# Mutating a nanobody against a probable molybdenum cofactor guanylyltransferase

Target, the probable molybdenum cofactor guanylyltransferase of an Anaerolineae bacterium: MPDVSCAVLAGGASSRFGRDKALVQLGGQTLIQRVVERLGKVSDDVLIVGNRLERFAGMEVRLVEDMVQGAGALGGVYTAVQACRHRRVLCVACDMPFLDLNLIRYMFLISPGYDVVMPYVRGEAEPLHAIYSKTCAAAIKAALDAGERRIISFLGQVRVRDVREDEIRILDPNLRSFFNLNVPGDLARMEAILEEQKAEA

Starting nanobody, numbered sequentially along the chain: QVQLVESGGGLVQSGDSLRLSCTASGRLSRMTIVGWYRQAPGKRRELVADIDDSGSTEYADSVKGRFTISRDNTKDTVYLQMNSLKPEDTAVYYCNANDSRIGEEYWGKGTQVTVSS

This is the structural model for those sequences.
Amino acid sequence: MPDVSCAVLAGGASSRFGRDKALVQLGGQTLIQRVVERLGKVSDDVLIVGNRLERFAGMEVRLVEDMVQGAGALGGVYTAVQACRHRRVLCVACDMPFLDLNLIRYMFLISPGYDVVMPYVRGEAEPLHAIYSKTCAAAIKAALDAGERRIISFLGQVRVRDVREDEIRILDPNLRSFFNLNVPGDLARMEAILEEQKAEA
Amino acid sequence: QVQLVESGGGLVQSGDSLRLSCTASGRLSRMTIVGWYRQAPGKRRELVADIDDSGSTEYADSVKGRFTISRDNTKDTVYLQMNSLKPEDTAVYYCNANDSRIGEEYWGKGTQVTVSS
């Protein structure tokens, strides 16, 4: 798609498996490799935002260090908004290997007129699979200056397009876009999805 | 810091045209996105049109084909050409500028546009 940016947020240090989530292997690739490759199919401006960027040396993608120390996911979004080439950036977590490209395209298609495009799945916002415009920068900075760390803290100050679950399921009926690595069994479930996808090819 | 001053508002008839201007006290070329918002009585402020530093524009659906935004960085001015005005375009129109590189946002004080039937 022309004029869209994508950022993979990789600013966390801890891992549920005693390892860095970004570097967990799935089918012979790290999770972050899979995410970056997928995003490369929809955008000419893919960046990784985070810390310890030497972990990602050799990847053909822009590496951008977090601008605000200790600011959590909100700081990562702020850095992505400032560093991205285009006016809007999709921010995703580094542990979401099954992003649905048609859902991403739909989210960008409906983004004009809004500062944020925010999916809701099972009544919960998905701020680490959401589009942020550069017009958010002042609201994000104000929230960071006030000590906020949660992305949802600034949404009352900007124009938000909620993407309802029924809209999402038209394009991603199994909600695989939002499957990330949280608990010990998640990797096995990811491996099963990958095997299913290989059998369908 | 940066002051935005709107001009060109007024009272006009349905079908008329108006051109709004917004002049920045600082360098408009620093601004990542500049644009116009409007607020009618009892309504929330809404985007009318904006233009980014690459020249890409966006318009509210209600004004597409009737309004045109442009910027002239040599005069530090952003314009809104409003054609085929309707009574529902009646609002205070505010100039807005974003310097997303430093997280700063500036608003003008607004100019009234009133469109009589």

All structures and binding effects here were computed rather than measured, and may be mistaken.

## 1. Ile33Val, Ser56Asp, Arg101Phe

In the binder, Ile33 of CDR1 lay against target Arg87 and Thr135, Ser56 of CDR2 grazed Arg87, and Arg101 of CDR3 made a backbone hydrogen bond to target Gln82. The variant outperformed the start in silico and became the current lead.

Val33 retained only Thr135, while Asp56 and Phe101 repeated the old contacts. Binder Glu58 gained a hydrogen bond to the target Gly113 backbone, and binder Glu104 a salt bridge to target Lys141. A more negative binder may suit this basic surface, though no mutation was tested alone.

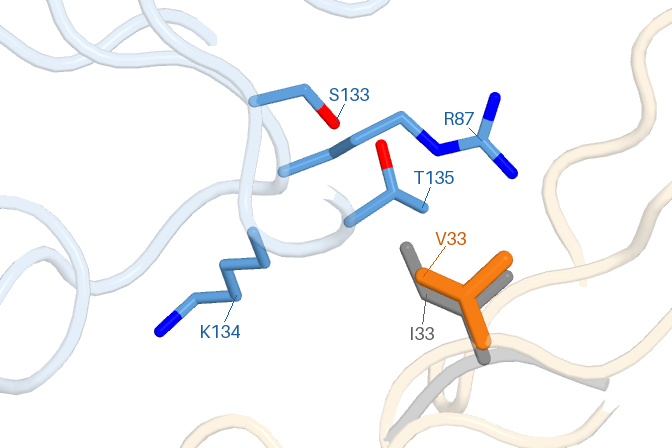
Ile33Val near target Arg87 and Thr135, with the old side chain gray, the new one orange and target residues blue. Dashes in these pictures mark polar contacts in a single prediction; the discussion ignores those that don't recur across predictions.

## 2. Asp50Trp, Glu58Gln, Gly103Tyr

Binder Asp50 and Glu58, both in CDR2, formed salt bridges with target Arg87, and Glu58 also with Arg88. Gly103 in CDR3 skimmed target Tyr78, Ala137, Ala138 and Lys141. Predicted binding was far weaker, and no reliable pose emerged. Lost charge pairing, added bulk or both could have been responsible.

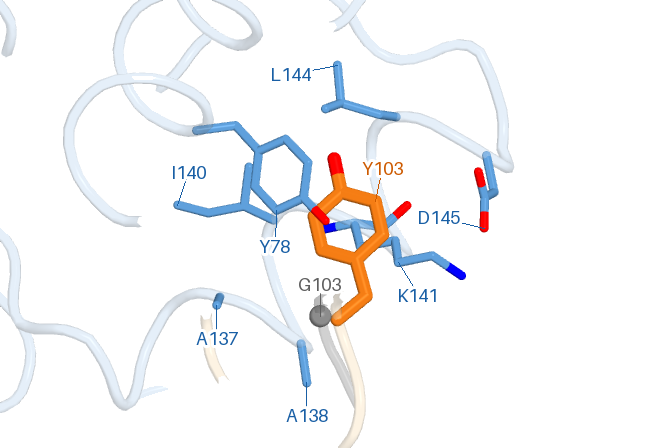
Gly103Tyr laid onto the earlier pose, near target Tyr78, Ala137 and Lys141.

## 3. Ile102Tyr

Ile102 in the binder's CDR3 only brushed target Tyr78, Gln82 and Lys141. The predicted effect was strongly negative, leaving the placement uncertain. Such light contacts do not explain the loss, although an aromatic ring might have disturbed the loop's shape.

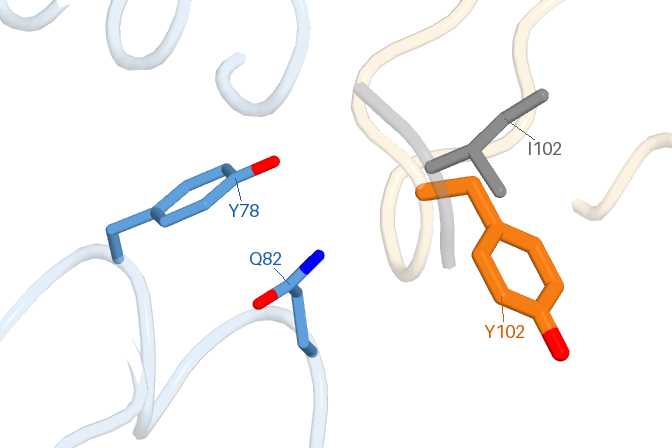
Ile102Tyr laid onto the earlier pose, beside target Tyr78 and Gln82.

## 4. Asp50Tyr, Asn98Tyr, Ser100Gln

Binder Asp50 paired with target Arg87, while Asn98 and Ser100 of CDR3 rested on target Thr135 and Lys134, respectively. This variant badly underperformed the current lead in silico.

The nanobody docked elsewhere: Tyr50 met target Val183 and Pro184, Tyr98 met Arg16 and Lys21, and Gln100 hydrogen-bonded to Asn180 and Asn182. The larger side chains probably fitted the original site poorly.

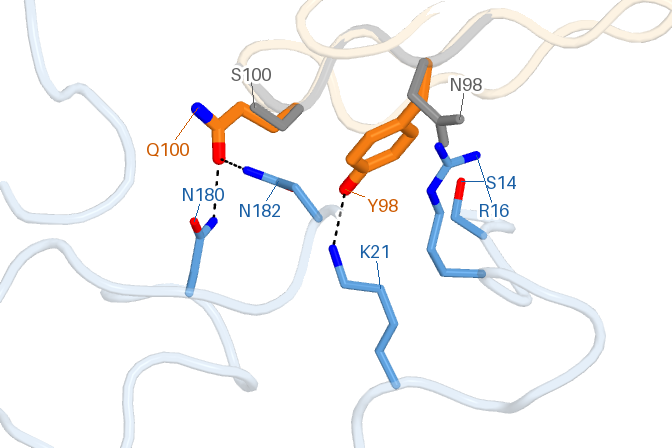
Ser100Gln and Asn98Tyr near target Arg16, Lys21, Asn180 and Asn182, with the old binder laid onto the new pose.

## 5. Gly103Asp

Binder Gly103 lay lightly against the helical target residues Tyr78, Ala137, Ala138 and Lys141. Aspartate was expected to hurt greatly, and the complex could not be modelled with confidence. Despite the nearby lysine, the position may have lacked room for a carboxylate or needed glycine's flexibility.

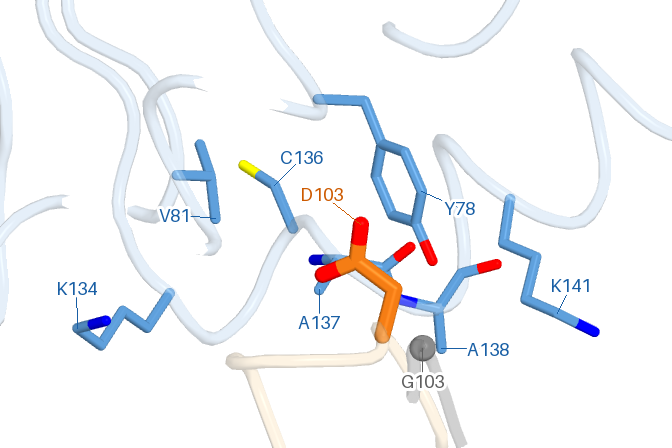
Gly103Asp laid onto the earlier pose, among target Tyr78, Ala137, Ala138 and Lys141.

## 6. Asp52His, Ser100Ile, Glu105Lys

Asp52 in the binder's CDR2 formed a salt bridge with target Arg87. In CDR3, Ser100 leaned on target Lys134 and Glu105 grazed Ala138. The variant had much weaker predicted binding and no dependable pose. Removing acids and adding a lysine plausibly worked against a basic site, but Ile100 could also have crowded it.

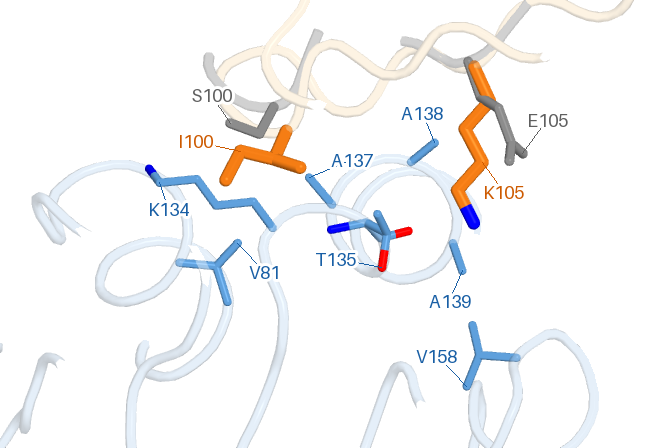
Ser100Ile and Glu105Lys laid onto the earlier pose, near target Lys134 and Ala138.

## 7. Gly103Ala

This mutation added just a methyl group where binder Gly103 skimmed the target helices. The predicted effect was negative.

Ala103 packed against target Tyr78, Ala137 and Lys141, and binder Thr32 against Lys134. However, binder Asp52 and Glu104 lost their salt bridges to target Arg87 and Lys141, respectively. The methyl apparently bought local contact at the expense of charge pairing.

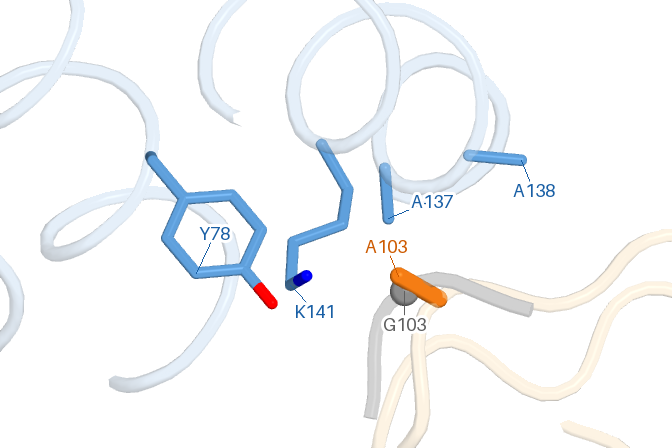
Gly103Ala beside target Tyr78, Ala137, Ala138 and Lys141.

## 8. Asp50Glu

Binder Asp50, paired with Arg87 in a target loop, was lengthened without changing its charge. The variant underperformed in silico.

Glu50 bridged to both Arg87 and Arg159 of the target, while binder Asp52 gained packing and Asp56 a backbone hydrogen bond with Arg87. These gains leave the result unexplained; the shorter acid may simply have fitted with less strain.

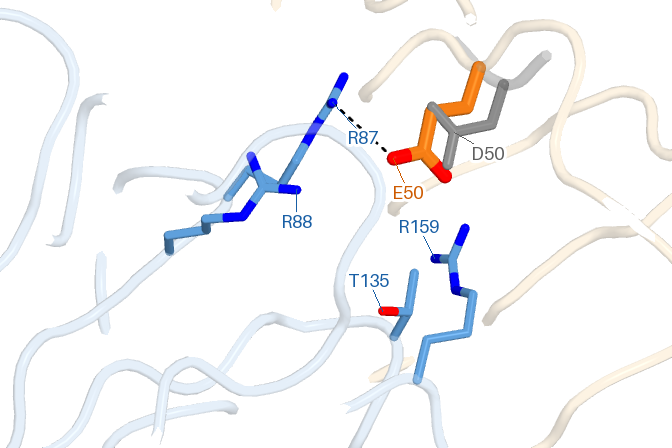
Asp50Glu near target Arg87, Arg88 and Arg159.

## 9. Gly103Leu

A branched hydrophobic side chain replaced binder Gly103, which had slight contact with target Ala137, Ala138 and their neighbors. Predicted binding became far weaker, with no convincing pose. Since aspartate had fared similarly, size or backbone freedom seemed more important than polarity.

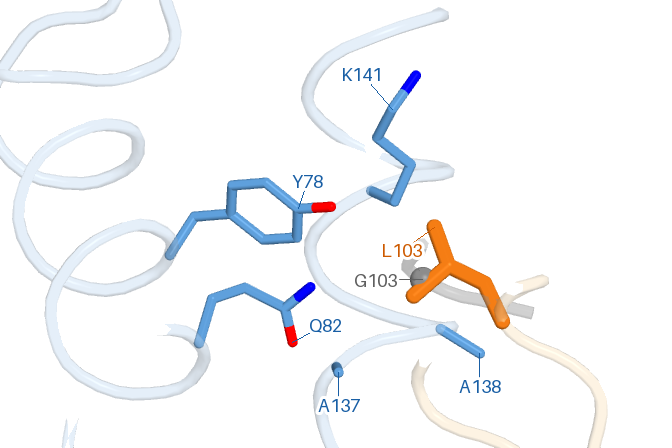
Gly103Leu near target Tyr78, Ala137, Ala138 and Lys141.

## 10. Asp52Glu, Glu58Tyr, Gly103Ser

Binder Asp52 paired with target Arg87, Glu58 engaged target Arg87, Arg88, Pro112 and Gly113, and Gly103 bordered the helices. Together the mutations were expected to hurt severely, and the nanobody found no clear placement. Tyrosine could not supply Glu58's salt bridges, a plausible cause that was not separated from the other changes.

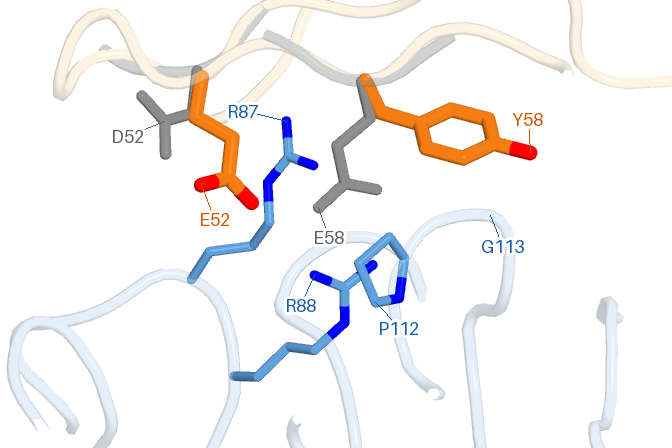
Glu58Tyr and Asp52Glu laid onto the earlier pose, near target Arg87, Arg88 and Pro112.

## 11. Asn98Phe

Asn98 in the binder's CDR3 sat against Thr135 on a target helix. With phenylalanine, the predicted effect was sharply negative and the pose unresolved. Tyrosine here had also accompanied a large loss, suggesting too little space for a ring.

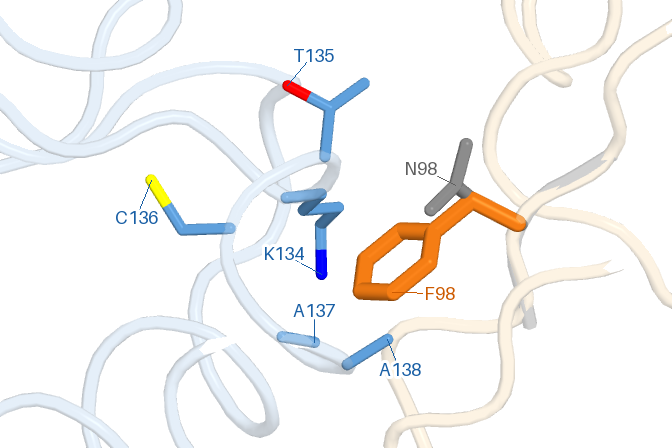
Asn98Phe laid onto the earlier pose, beside target Lys134, Thr135 and Ala138.

## 12. Asp50Ile, Glu58Gln, Gly103Met

Binder Asp50 and Glu58 held target Arg87 through salt bridges, while Gly103 lay close to the helices. The variant heavily underperformed in silico and gave no trustworthy complex. As in variant 2, neutralizing both acids and enlarging position 103 offered competing explanations.

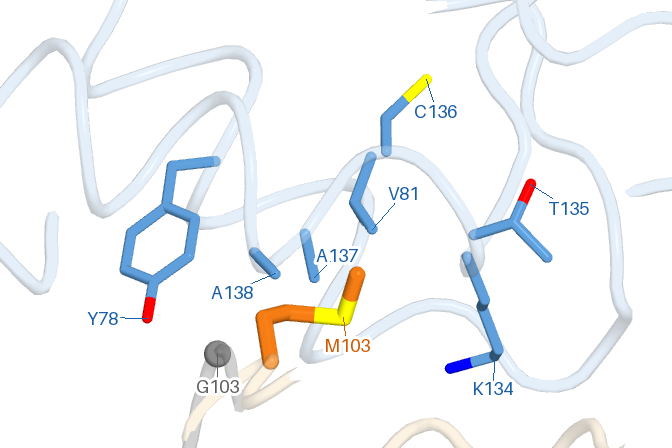
Gly103Met laid onto the earlier pose, near target Tyr78, Ala137 and Ala138.

## 13. Thr32Ser, Asp52Leu, Gly103Ala

Thr32 in the binder's CDR1 grazed target Lys134, Asp52 paired with target Arg87, and Gly103 skimmed the helices. Predicted binding was stronger, and this variant became the current lead.

The pose shifted. Ser32 had no steady contact, Leu52 packed against target Arg87 and Lys134, and Ala103 against Lys141 and Ala142. Binder Asp56 gained a salt bridge and backbone hydrogen bond to Arg87, and Asn98 reached target Ala138. Meanwhile, binder Glu58 lost its bridge to Arg87, Ser100 left Lys134, and Phe101 lost its hydrogen bond to Gln82.

Leucine may have suited the hydrocarbon stems of arginine and lysine, but its contribution was not isolated.

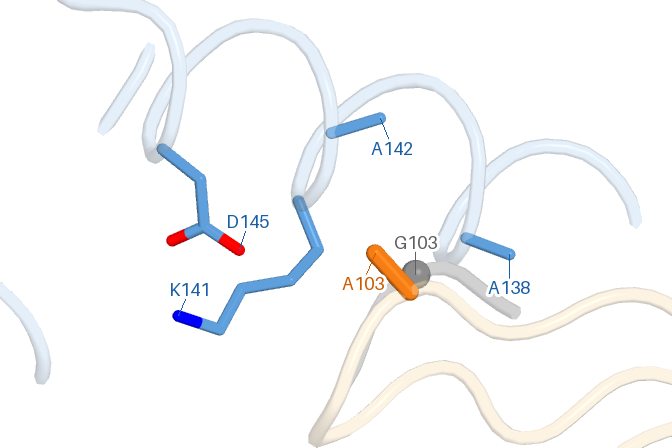
Gly103Ala near target Lys141 and Ala142, with the old binder laid onto the new pose.

## 14. Leu52Gln

Binder Leu52, lying against target Arg87 and Lys134, was exchanged for a polar residue of similar size. This was expected to hurt badly, and no credible pose remained. Glutamine presumably offered neither leucine's hydrophobic packing nor the earlier aspartate's charge pairing.

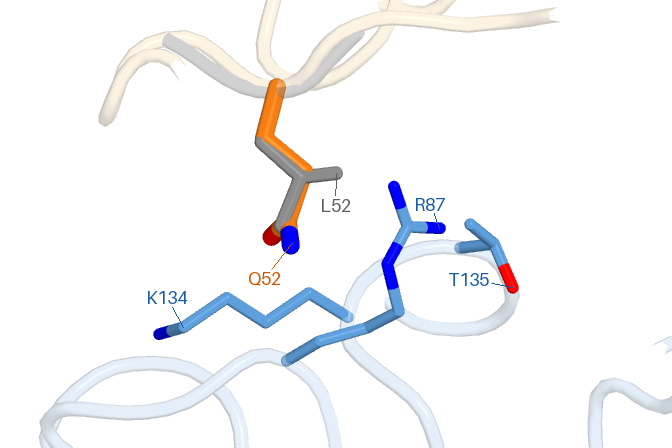
Leu52Gln laid onto the earlier pose, near target Arg87, Lys134 and Thr135.

## 15. Glu58Arg, Ser100Thr, Phe101Met

Binder Glu58 formed a salt bridge with Arg88 on a target strand. Ser100 now hydrogen-bonded to target Tyr78 and Gln82 and packed against Ala137 and Ala138, while Phe101 rested on Gln82. The predicted effect was strongly negative.

In a different pose, Arg58 kept the bond to the target Gly113 backbone and paired with target Asp115, but lay against the like-charged Arg159. Thr100 moved to target Pro112, and Met101 had no lasting contact. Charge reversal beside the arginines was a likely contributor.

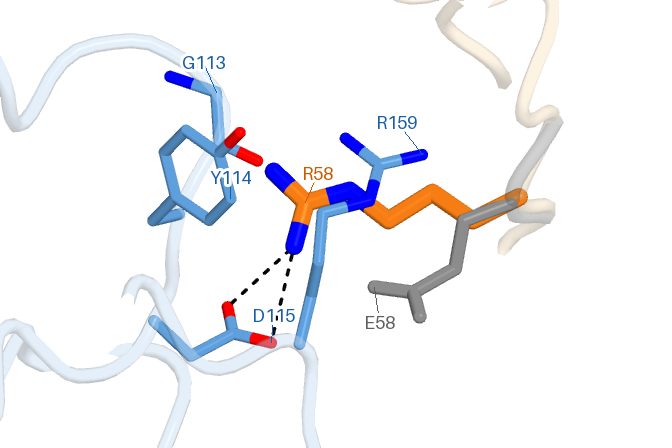
Glu58Arg near target Gly113, Asp115 and Arg159, with the old binder laid onto the new pose.

## 16. Glu58Leu

Besides pairing with target Arg88, binder Glu58 packed against Arg87 and Pro112 and hydrogen-bonded to the Gly113 backbone. Leucine alone made predicted binding much weaker and left the pose in doubt. It could supply packing but neither polar interaction, which suggested that the carboxylate mattered.

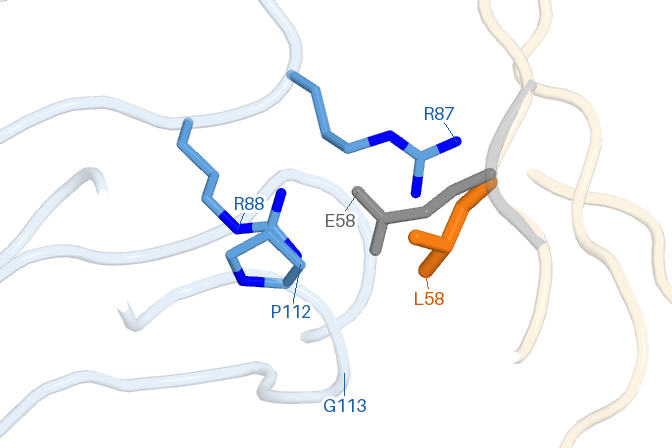
Glu58Leu laid onto the earlier pose, among target Arg87, Arg88, Pro112 and Gly113.

## 17. Ala103Gly

Binder Ala103, resting on target Lys141 and Ala142, was returned to glycine. The variant outperformed the current lead in silico and replaced it.

Gly103 only brushed target Ala138, Lys141 and Ala142. Binder framework residue Leu47 gained contact with target Arg159, while Ser100 lost its packing on Ala138 and Phe101 on Gln82. Glycine may have let the loop settle more comfortably. The gain in variant 13 therefore probably came from Ser32, Leu52 or both.

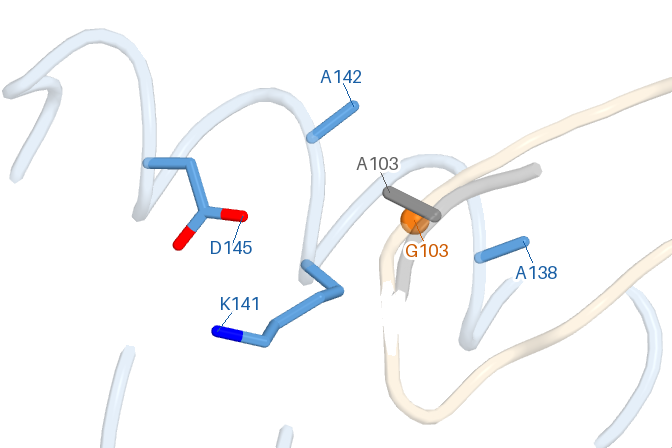
Ala103Gly beside target Ala138, Lys141 and Ala142.

## 18. Leu52Trp, Asp99Val, Ser100Leu

Binder Leu52 lay against target Arg87 and Lys134. In CDR3, Asp99 grazed target Ala138, and Ser100 hydrogen-bonded to Tyr78 and Gln82 beside Ala137. The variant fell far behind in silico, without a reliable pose. Crowding at 52 or 100 and loss of the serine hydroxyl were plausible causes that could not be told apart.

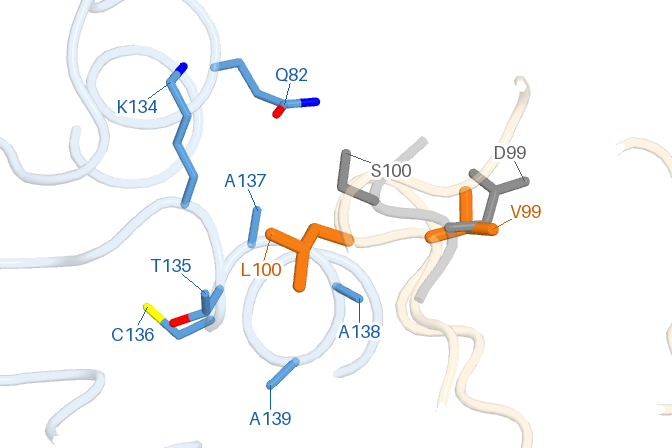
Ser100Leu and Asp99Val laid onto the earlier pose, near target Gln82, Ala137 and Ala138.

## The resulting design

Variant 17 was the best overall, carrying Thr32Ser, Ile33Val, Asp52Leu, Ser56Asp and Arg101Phe. Its interface was modelled with confidence, and its predicted binding was far stronger than the start's.

Final sequence: QVQLVESGGGLVQSGDSLRLSCTASGRLSRMSVVGWYRQAPGKRRELVADILDSGDTEYADSVKGRFTISRDNTKDTVYLQMNSLKPEDTAVYYCNANDSFIGEEYWGKGTQVTVSS

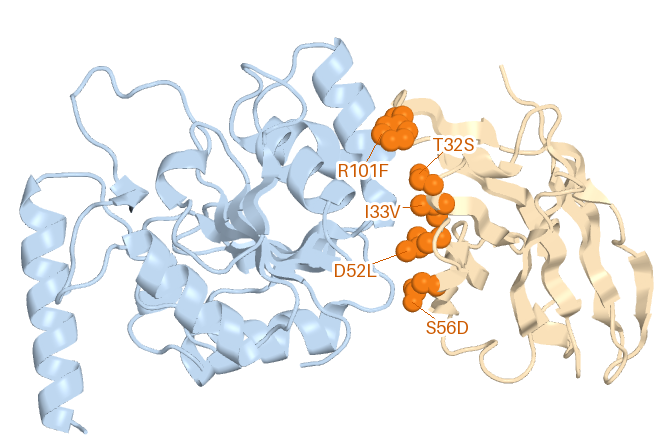
The final complex, with the target pale blue, the binder pale orange and side chains differing from the start as orange spheres.

## What the target asks of a binder

The predictions favored an acidic CDR2 facing the target's arginines: Asp50 and Asp56 paired with Arg87, and Glu58 engaged Arg88 and the Gly113 backbone. Hydrophobic binder residues completed this patch, with Leu52 against target Arg87 and Lys134, Val33 against Thr135, and Leu47 against Arg159.

Along the target helices, the predictions favored compact CDR3 residues: Asn98 against Ala138, glycine at 103, and Ser100, which bonded to Tyr78 through its backbone and also to Gln82. Replacements of Ser100 were tested only alongside other mutations.

The changes to avoid, by these predictions, were lengthening the binder's Asp50, removing the charge of Glu58, putting glutamine at 52, placing rings at 98 or 102, and adding a side chain at 103. Extra contacts alone did not ensure stronger predicted binding.